The target is a SixA phosphatase family protein from Rhodoblastus.

Target sequence: MRRLILFRHAEAIHSSRYRDHERPLTEAGRKEAAEAGARLAESPPQIDLALVSDSQRARETWDNASAALKVAPEARFDRRIYEAERHDLMELVRAQPHSVRTLVMVGHNPALAEFATHFVGRGEPHALKRLGRGFPTGAIALFEIEDVEWRKLRWGDGRLIDLWA

Starting nanobody, numbered sequentially: QVQLQESGGGLVQAGGSLRLSCAASGNFLMLTNRGWYRQAPGKEREFVAGISDDGSTLYADSVKGRFTISRDNAKNTVYLQMNSLKPEDTAVYYCAVGLNRMRTNAELFLYWGQGTQVTVSS

The two are predicted to dock like this:
Amino acid sequence: MRRLILFRHAEAIHSSRYRDHERPLTEAGRKEAAEAGARLAESPPQIDLALVSDSQRARETWDNASAALKVAPEARFDRRIYEAERHDLMELVRAQPHSVRTLVMVGHNPALAEFATHFVGRGEPHALKRLGRGFPTGAIALFEIEDVEWRKLRWGDGRLIDLWA
Amino acid sequence: QVQLQESGGGLVQAGGSLRLSCAASGNFLMLTNRGWYRQAPGKEREFVAGISDDGSTLYADSVKGRFTISRDNAKNTVYLQMNSLKPEDTAVYYCAVGLNRMRTNAELFLYWGQGTQVTVSS
């Protein structure tokens, strides 16, 4: 059993003072990220790897969330996630080594929402309905995947077990 | 909320044609897949045709070449043109909206219409 966790960055400041890549979180966004982290800390199994957009808002989201984890996973900050489309995200996921059992990806809409809606093949009714409403800032989708190699992952392989928004 | 209203069902002779309509209202933000299912008496509900927001279509083998799904985004309406109808097409036809593009898994269709009866006489 493998797990893929999709995590949309938390609320970020909307101001012309920042280039988009450099926009930081709001105070509410930092709290949102910390709360998401507390939920992740209560959810076994332990995260093995985090793939995080290198944007300021995604970095801050992960920094605030990961503070709650008892064991800090390896985190990789990757610019390819910042402007990715859903297929680019799948390529990144497929590239991961088989030793990674629980993977978190911290990124942006619309790519994350589009990834989630194409990746889901089944799931808990409540989680599916939440996904149908949208994938807002700070949202986390938890997918279970049959024990297949990441490189063989296909659209529709995900079982959506929960969605926190 | 999402609400769906089917229309266009009825009685038709074998070899005939019908066009079903499904008008949708409400918020469709992540519900990009539209489809038609049918249920004959004593049988399980089965997939008929689906269409995504980019116009991609999928058909059950039993209806390929006879049925055409289409959409009118301005009217938020999905159509099922049914040609060369056979007695085995007799069923209640349901429209549905769902999450997963080009999938036939009914679990992913989250909102359903009340259904419209299609009866094909021999």
């Amino acid at each position: 059993m493998r797990r893929l966790i999709l995590f949309r960055h938390a609320e970020a400041i909307h101001s012309s003072r920042y280039r988009d890549h450099e926009r930081p979180l709001t105070e509410a966004g930092r709290k949102e990220a910390a709360e998401a982290g507390a939920r992740l800390a209560e959810s076994p199994p332990q995260i093995d790897l985090a793939l995080v957009s290198d944007s300021q808002r995604a970095r801050e989201t992960w920094d605030n969330a990961s503070a709650a984890l008892k064991v800090a996973p390896e985190a990789r900050f990757d610019r390819r996630i910042y402007e990715a489309e859903r297929h680019d995200l799948m390529e990144l996921v497929r590239a991961q080594p088989h030793s990674v059992r629980t993977l978190v990806m911290v990124g942006h809409n619309p790519a994350l929402a589009e990834f989630a809606t194409h990746f889901v093949g089944r799931g808990e009714p409540h989680a599916l309905k939440r996904l149908g409403r949208g994938f807002p800032t700070g949202a986390i989708a938890l997918f279970e995947i049959e024990d297949v190699e990441w490189r063989k992952l296909r659209w529709g392989d995900g079982r959506l077990i929960d969605l926190w928004a | 909320q999402v609400q769906l209203q089917e229309s266009g069902g009825g009685l038709v002779q074998a070899g005939g044609s019908l066009r079903l309509s499904c008008a949708a209202s409400g918020n469709f933000l992540m519900l990009t897949n539209r489809g038609w299912y049918r249920q004959a008496p004593g049988k399980e509900r089965e997939f008929v045709a689906g269409i995504s927001d980019d116009g991609s279509t999928l058909y059950a083998d039993s209806v390929k070449g006879r049925f055409t799904i289409s959409r009118d985004n301005a009217k938020n309406t999905v159509y099922l043109q049914m040609n060369s109808l056979k007695p085995e097409d007799t069923a209640v036809y349901y429209c549905a909206v769902g999450l997963n593009r080009m999938r036939t898994n009914a679990e992913l269709f989250l909102y359903w219409g009340q259904g419209t009866q299609v009866t094909v006489s021999s």

All structures and outcomes here come from computational prediction, and none is an experimental measurement.

## Variant 1: E107N

The binder's CDR3 residue E107 rests against target R122 and L128 and hydrogen bonds to the G123 backbone. With E107N, the design ranks lower. No reliable binding pose emerges, so one can only guess that the shorter, neutral asparagine loses a useful hold on this loop.

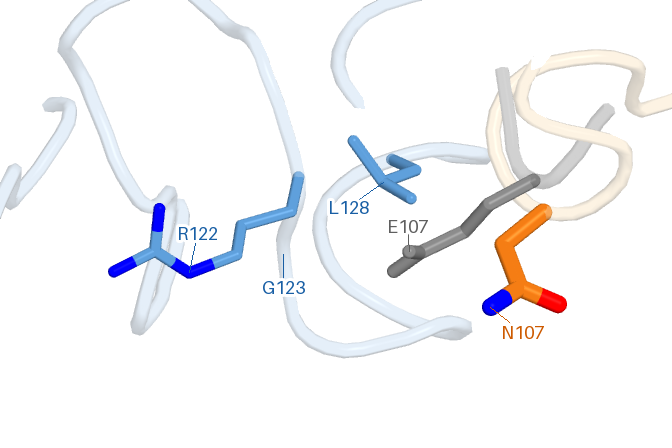
E107N near target R122, G123 and L128, with the old side chain gray, the new one orange and the target blue. Dashes in these pictures mark polar contacts in a single prediction; the text counts only contacts that most of the models share.

## Variant 2: N100T and N105T

In CDR3, N100 and N105 hydrogen bond to the target backbone at V120 and G121, respectively. The predicted effect of making both threonine is negative. The pose is again uncertain. Threonine may be too short to make these bonds, but the two mutations cannot be separated.

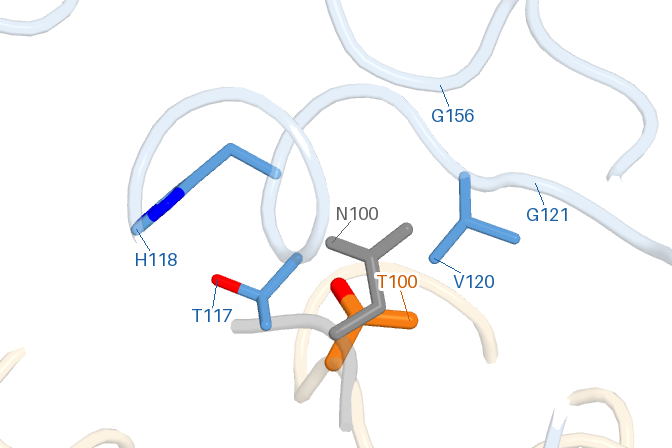
N100T with target T117, H118, V120, G121 and G156.

## Variant 3: L29T and M102Y

Neither L29 in CDR1 nor M102 in CDR3 touches the target consistently. Combining L29T and M102Y gives a design expected to be a much stronger binder, and it becomes the parent sequence.

Y102 lies against target H118 and W155, whose rings suit an aromatic partner, while T29 makes no lasting contact. Binder L99, N100 and R103 also gain contacts with V120, T117 and G121, respectively, though L110 leaves K129. Tyrosine is the likelier cause, but it is not isolated here.

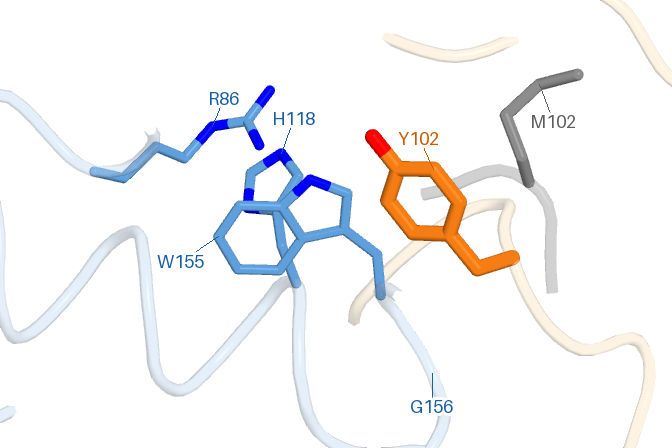
M102Y with target R86, H118, W155 and G156, the old binder overlaid on the new pose.

## Variant 4: T32H and R101L

This variant pairs T32H in CDR1 with R101L in CDR3, where neither old residue has a stable contact in the parent sequence. It ranks far higher, and both mutations are carried forward.

H32 hydrogen bonds to target T117 and sits against T117 and H118. L101 has no steady partner, but it removes a positive charge that lay near target R86 in the starting design. Either change could account for the gain.

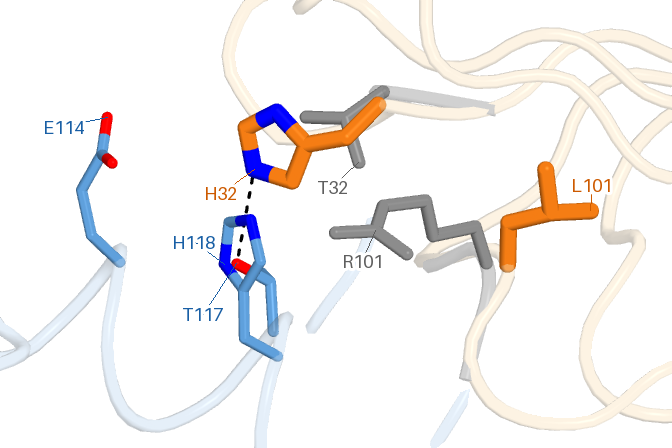
T32H and R101L with target E114, T117 and H118.

## Variant 5: Y102D

Y102D replaces the binder ring that lies against target H118 and W155. The predicted effect is strongly negative. Aspartate only grazes W155, and being small and charged, it probably cannot cover these rings. This single mutation shows that the tyrosine matters.

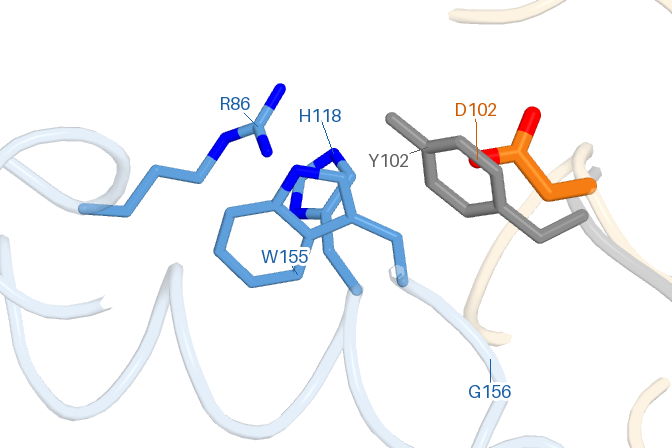
Y102D with target R86, H118, W155 and G156.

## Variant 6: M30N and Y102G

Binder M30, in CDR1, nestles among target A113, T117, L131, G132 and G134, while Y102 covers H118 and W155. Mutating them to asparagine and glycine drops the design far below the parent sequence.

N30 gains a hydrogen bond to the L131 backbone but loses A113, and G102 has no lasting contact. Losing the tyrosine could be enough to explain the result.

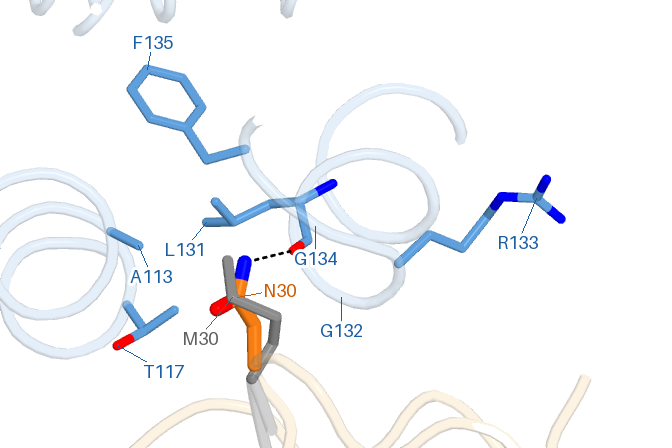
M30N with target A113, T117 and L131 through F135.

## Variant 7: M30N and Y102L

M30N recurs in the patch around target T117 and L131, now with Y102L at the H118 and W155 site. A much weaker binder is predicted.

N30 again bonds to the L131 backbone, but loses both A113 and G134. L102 finds no steady contact, suggesting that hydrophobicity alone cannot replace the ring. The cost of M30N itself remains unknown.

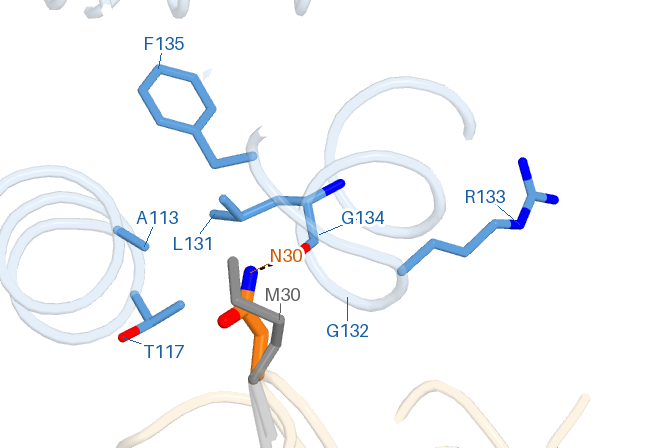
M30N, from the variant with Y102L, beside target A113, T117 and L131 through F135.

## Variant 8: L110I

L110, in CDR3, leans on target L128. The L110I variant ranks lower. Isoleucine keeps L128 and adds K129, but binder H32 loses T117 and H118. Branching closer to the backbone may shift how the nanobody sits.

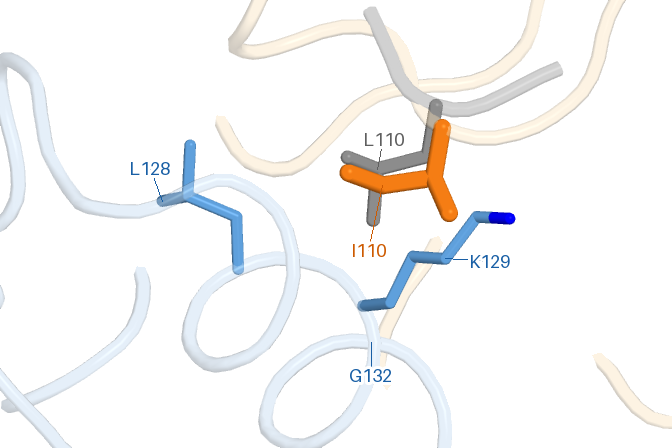
L110I with target L128, K129 and G132.

## Variant 9: L108F and L110H

Binder L108 touches target V120, G121 and L128, sharing the last with L110. Together, L108F and L110H have a large negative predicted effect. There is no dependable pose to inspect, though two rigid rings may fit poorly around L128.

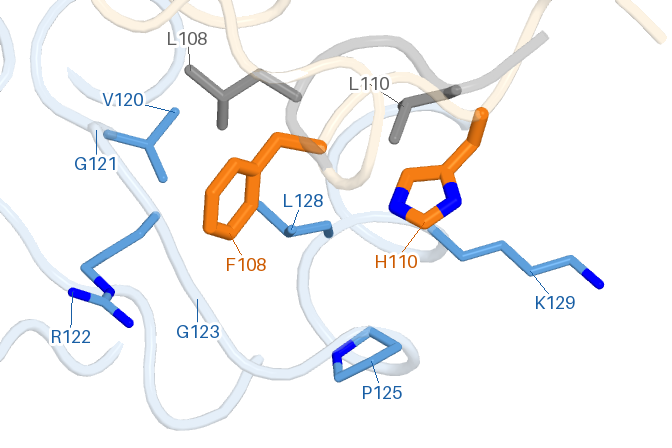
L108F and L110H with target V120 through G123, P125, L128 and K129.

## Variant 10: L99F and L108F

In CDR3, L99 meets target V120 and L131, and L108 meets V120, G121 and L128. With phenylalanine at both, the design is expected to bind more weakly.

F99 spreads onto T117, L128 and G132, but F108 loses L128. Binder N105 also loses its G121 bond, and E107 leaves R122. The added bulk may push this part of CDR3 out of place.

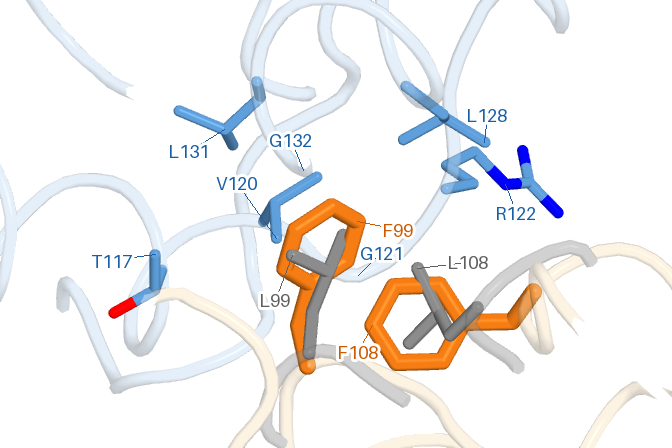
L99F and L108F with target T117, V120, G121, R122, L128, L131 and G132.

## Variant 11: Y102L and N105T

These mutations replace the binder's ring at target H118 and W155 and its hydrogen bond partner for the G121 backbone. The variant ranks far lower. L102 reaches W155 but not H118, and T105 makes no consistent contact. As in earlier replacements of Y102, the missing ring is a likely cause.

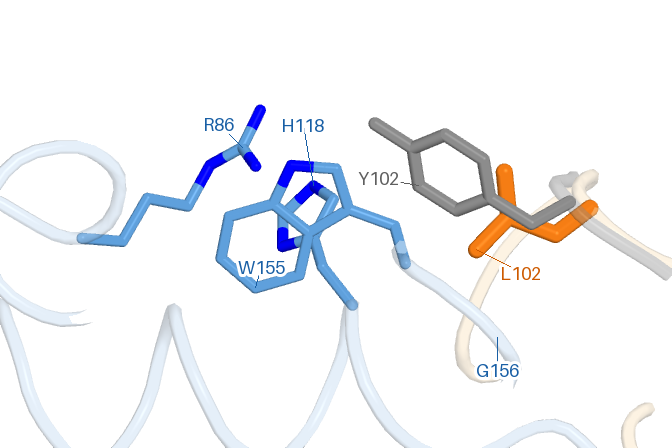
Y102L with target R86, H118, W155 and G156.

## Variant 12: N33A

N33, in CDR1, has no regular contact with the target. The predicted effect of N33A is positive, and this becomes the parent sequence.

Alanine makes no contact either. Binder L99 picks up target L128, while N100 loses H118. These shifts do not clearly explain the gain, which may come from how the binder's loops settle.

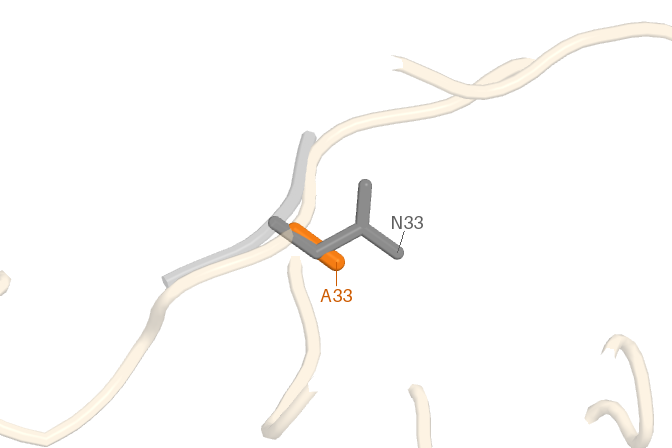
N33A, with no target residue close enough to draw.

## Variant 13: H32N and N105T

Binder H32 hydrogen bonds to target T117 and touches H118, while N105 bonds to the G121 backbone. H32N with N105T leaves the ranking about level, so the parent sequence stays.

N32 reproduces the histidine's contacts, and T105 merely brushes G121. The N105 bond therefore looks dispensable in this background.

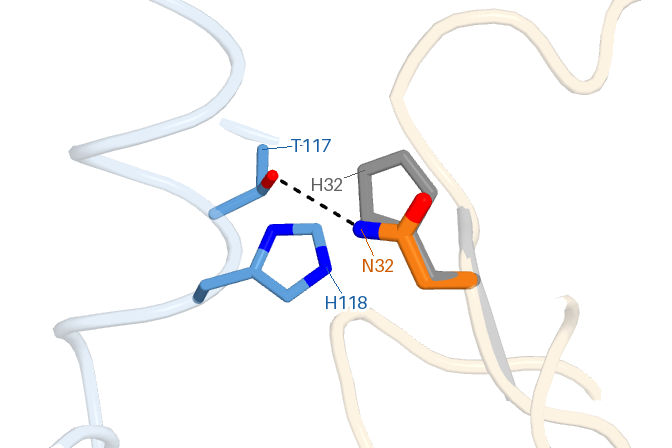
H32N with target T117 and H118.

## Variant 14: N100G and L110M

Binder N100 hydrogen bonds to the target backbone at T117 and V120, and L110 rests on L128. Changing them to glycine and methionine yields a much weaker predicted binder.

M110 still reaches L128, whereas G100 hardly meets T117. Lost hydrogen bonds and a floppier CDR3 are plausible causes, although methionine may contribute.

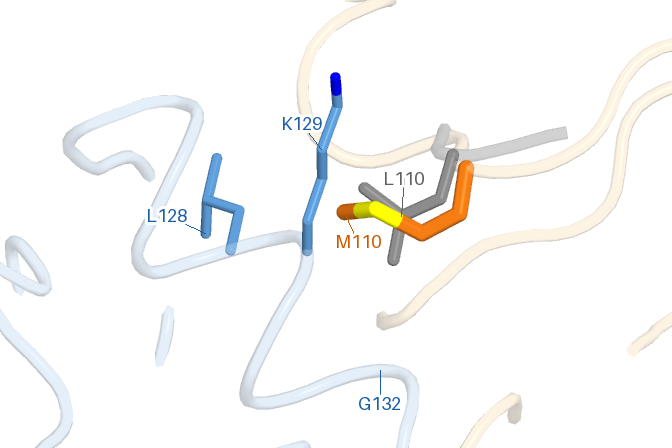
L110M with target L128, K129 and G132.

## Variant 15: H32L and A106E

H32L alters the binder residue facing target T117 and H118, and A106E alters a CDR3 residue with no steady partner. The predicted effect is neutral, and neither is kept.

L32 touches both target residues without the hydrogen bond, and E106 stays unengaged. Binder Y102 gains a hydrogen bond to H118, which may compensate.

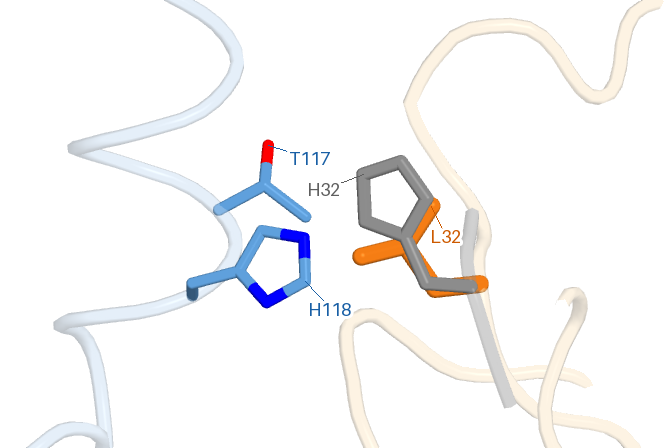
H32L with target T117 and H118.

## Variant 16: E107N

E107N is tried again in the current parent sequence, where glutamate still touches target R122 and L128 and bonds to the G123 backbone. This time the ranking is essentially unchanged, and E107 stays.

N107 retains only a faint contact with L128. The interface gained since the first variant may make this hold less necessary.

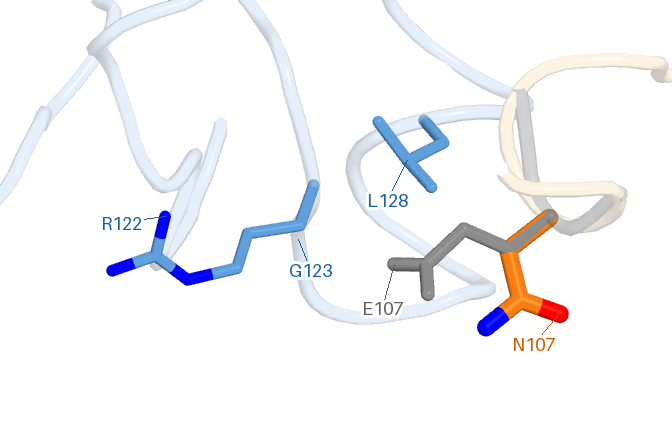
E107N in the later background, with target R122, G123 and L128.

## Variant 17: H32S and L99F

Binder H32 engages target T117 and H118, and L99 touches V120, L128 and L131. Combining H32S and L99F produces no clear change in predicted binding, so neither is adopted.

S32 has no stable contact, and binder L108 loses L128, while F99 extends to T117 and G132. Gains and losses may cancel.

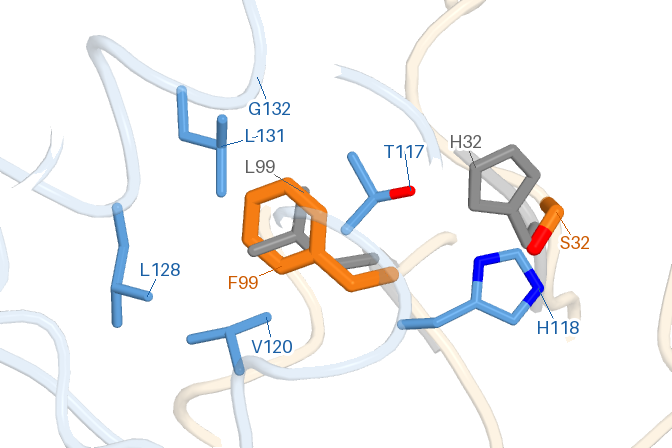
L99F and H32S with target T117, H118, V120, L128, L131 and G132.

## The resulting design

The best design overall is variant 12, carrying L29T, T32H, N33A, R101L and M102Y. It ranks far above the starting nanobody and has a confidently predicted interface.

Final sequence: QVQLQESGGGLVQAGGSLRLSCAASGNFTMLHARGWYRQAPGKEREFVAGISDDGSTLYADSVKGRFTISRDNAKNTVYLQMNSLKPEDTAVYYCAVGLNLYRTNAELFLYWGQGTQVTVSS

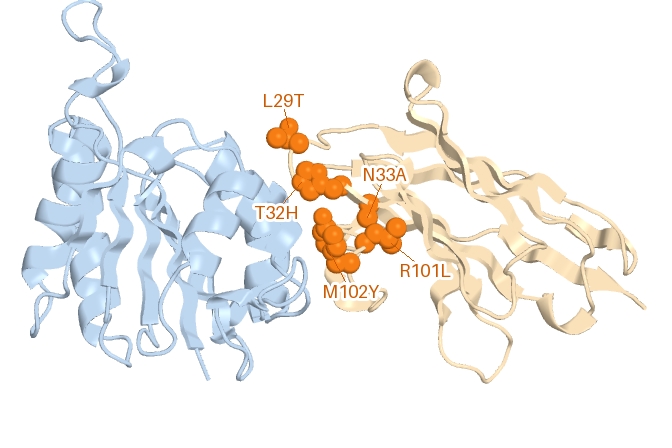
The final complex, with the target pale blue, the binder pale orange and the mutated side chains as orange spheres.

## What this target wants

The predictions most clearly favor tyrosine at binder position 102, against target H118 and W155. Every variant with aspartate, glycine or leucine there ranks far lower. Next to it, R103 forms a salt bridge with target D157, though its importance is untested.

They also favor leucines at binder positions 99, 108 and 110, covering the hydrophobic surface of target V120, L128 and L131. Avoid isoleucine at 110, and be wary of phenylalanine at 108, which appears only in lower-ranking pairs. Position 99 can accommodate a ring in at least one combination.

Keep binder N100 for its bonds to the target backbone and M30 for the patch around A113 and L131, although neither was mutated alone. Alanine is preferred to asparagine at 33, for unclear reasons. Positions 32, 105 and 107 look more forgiving once the rest of the interface is in place.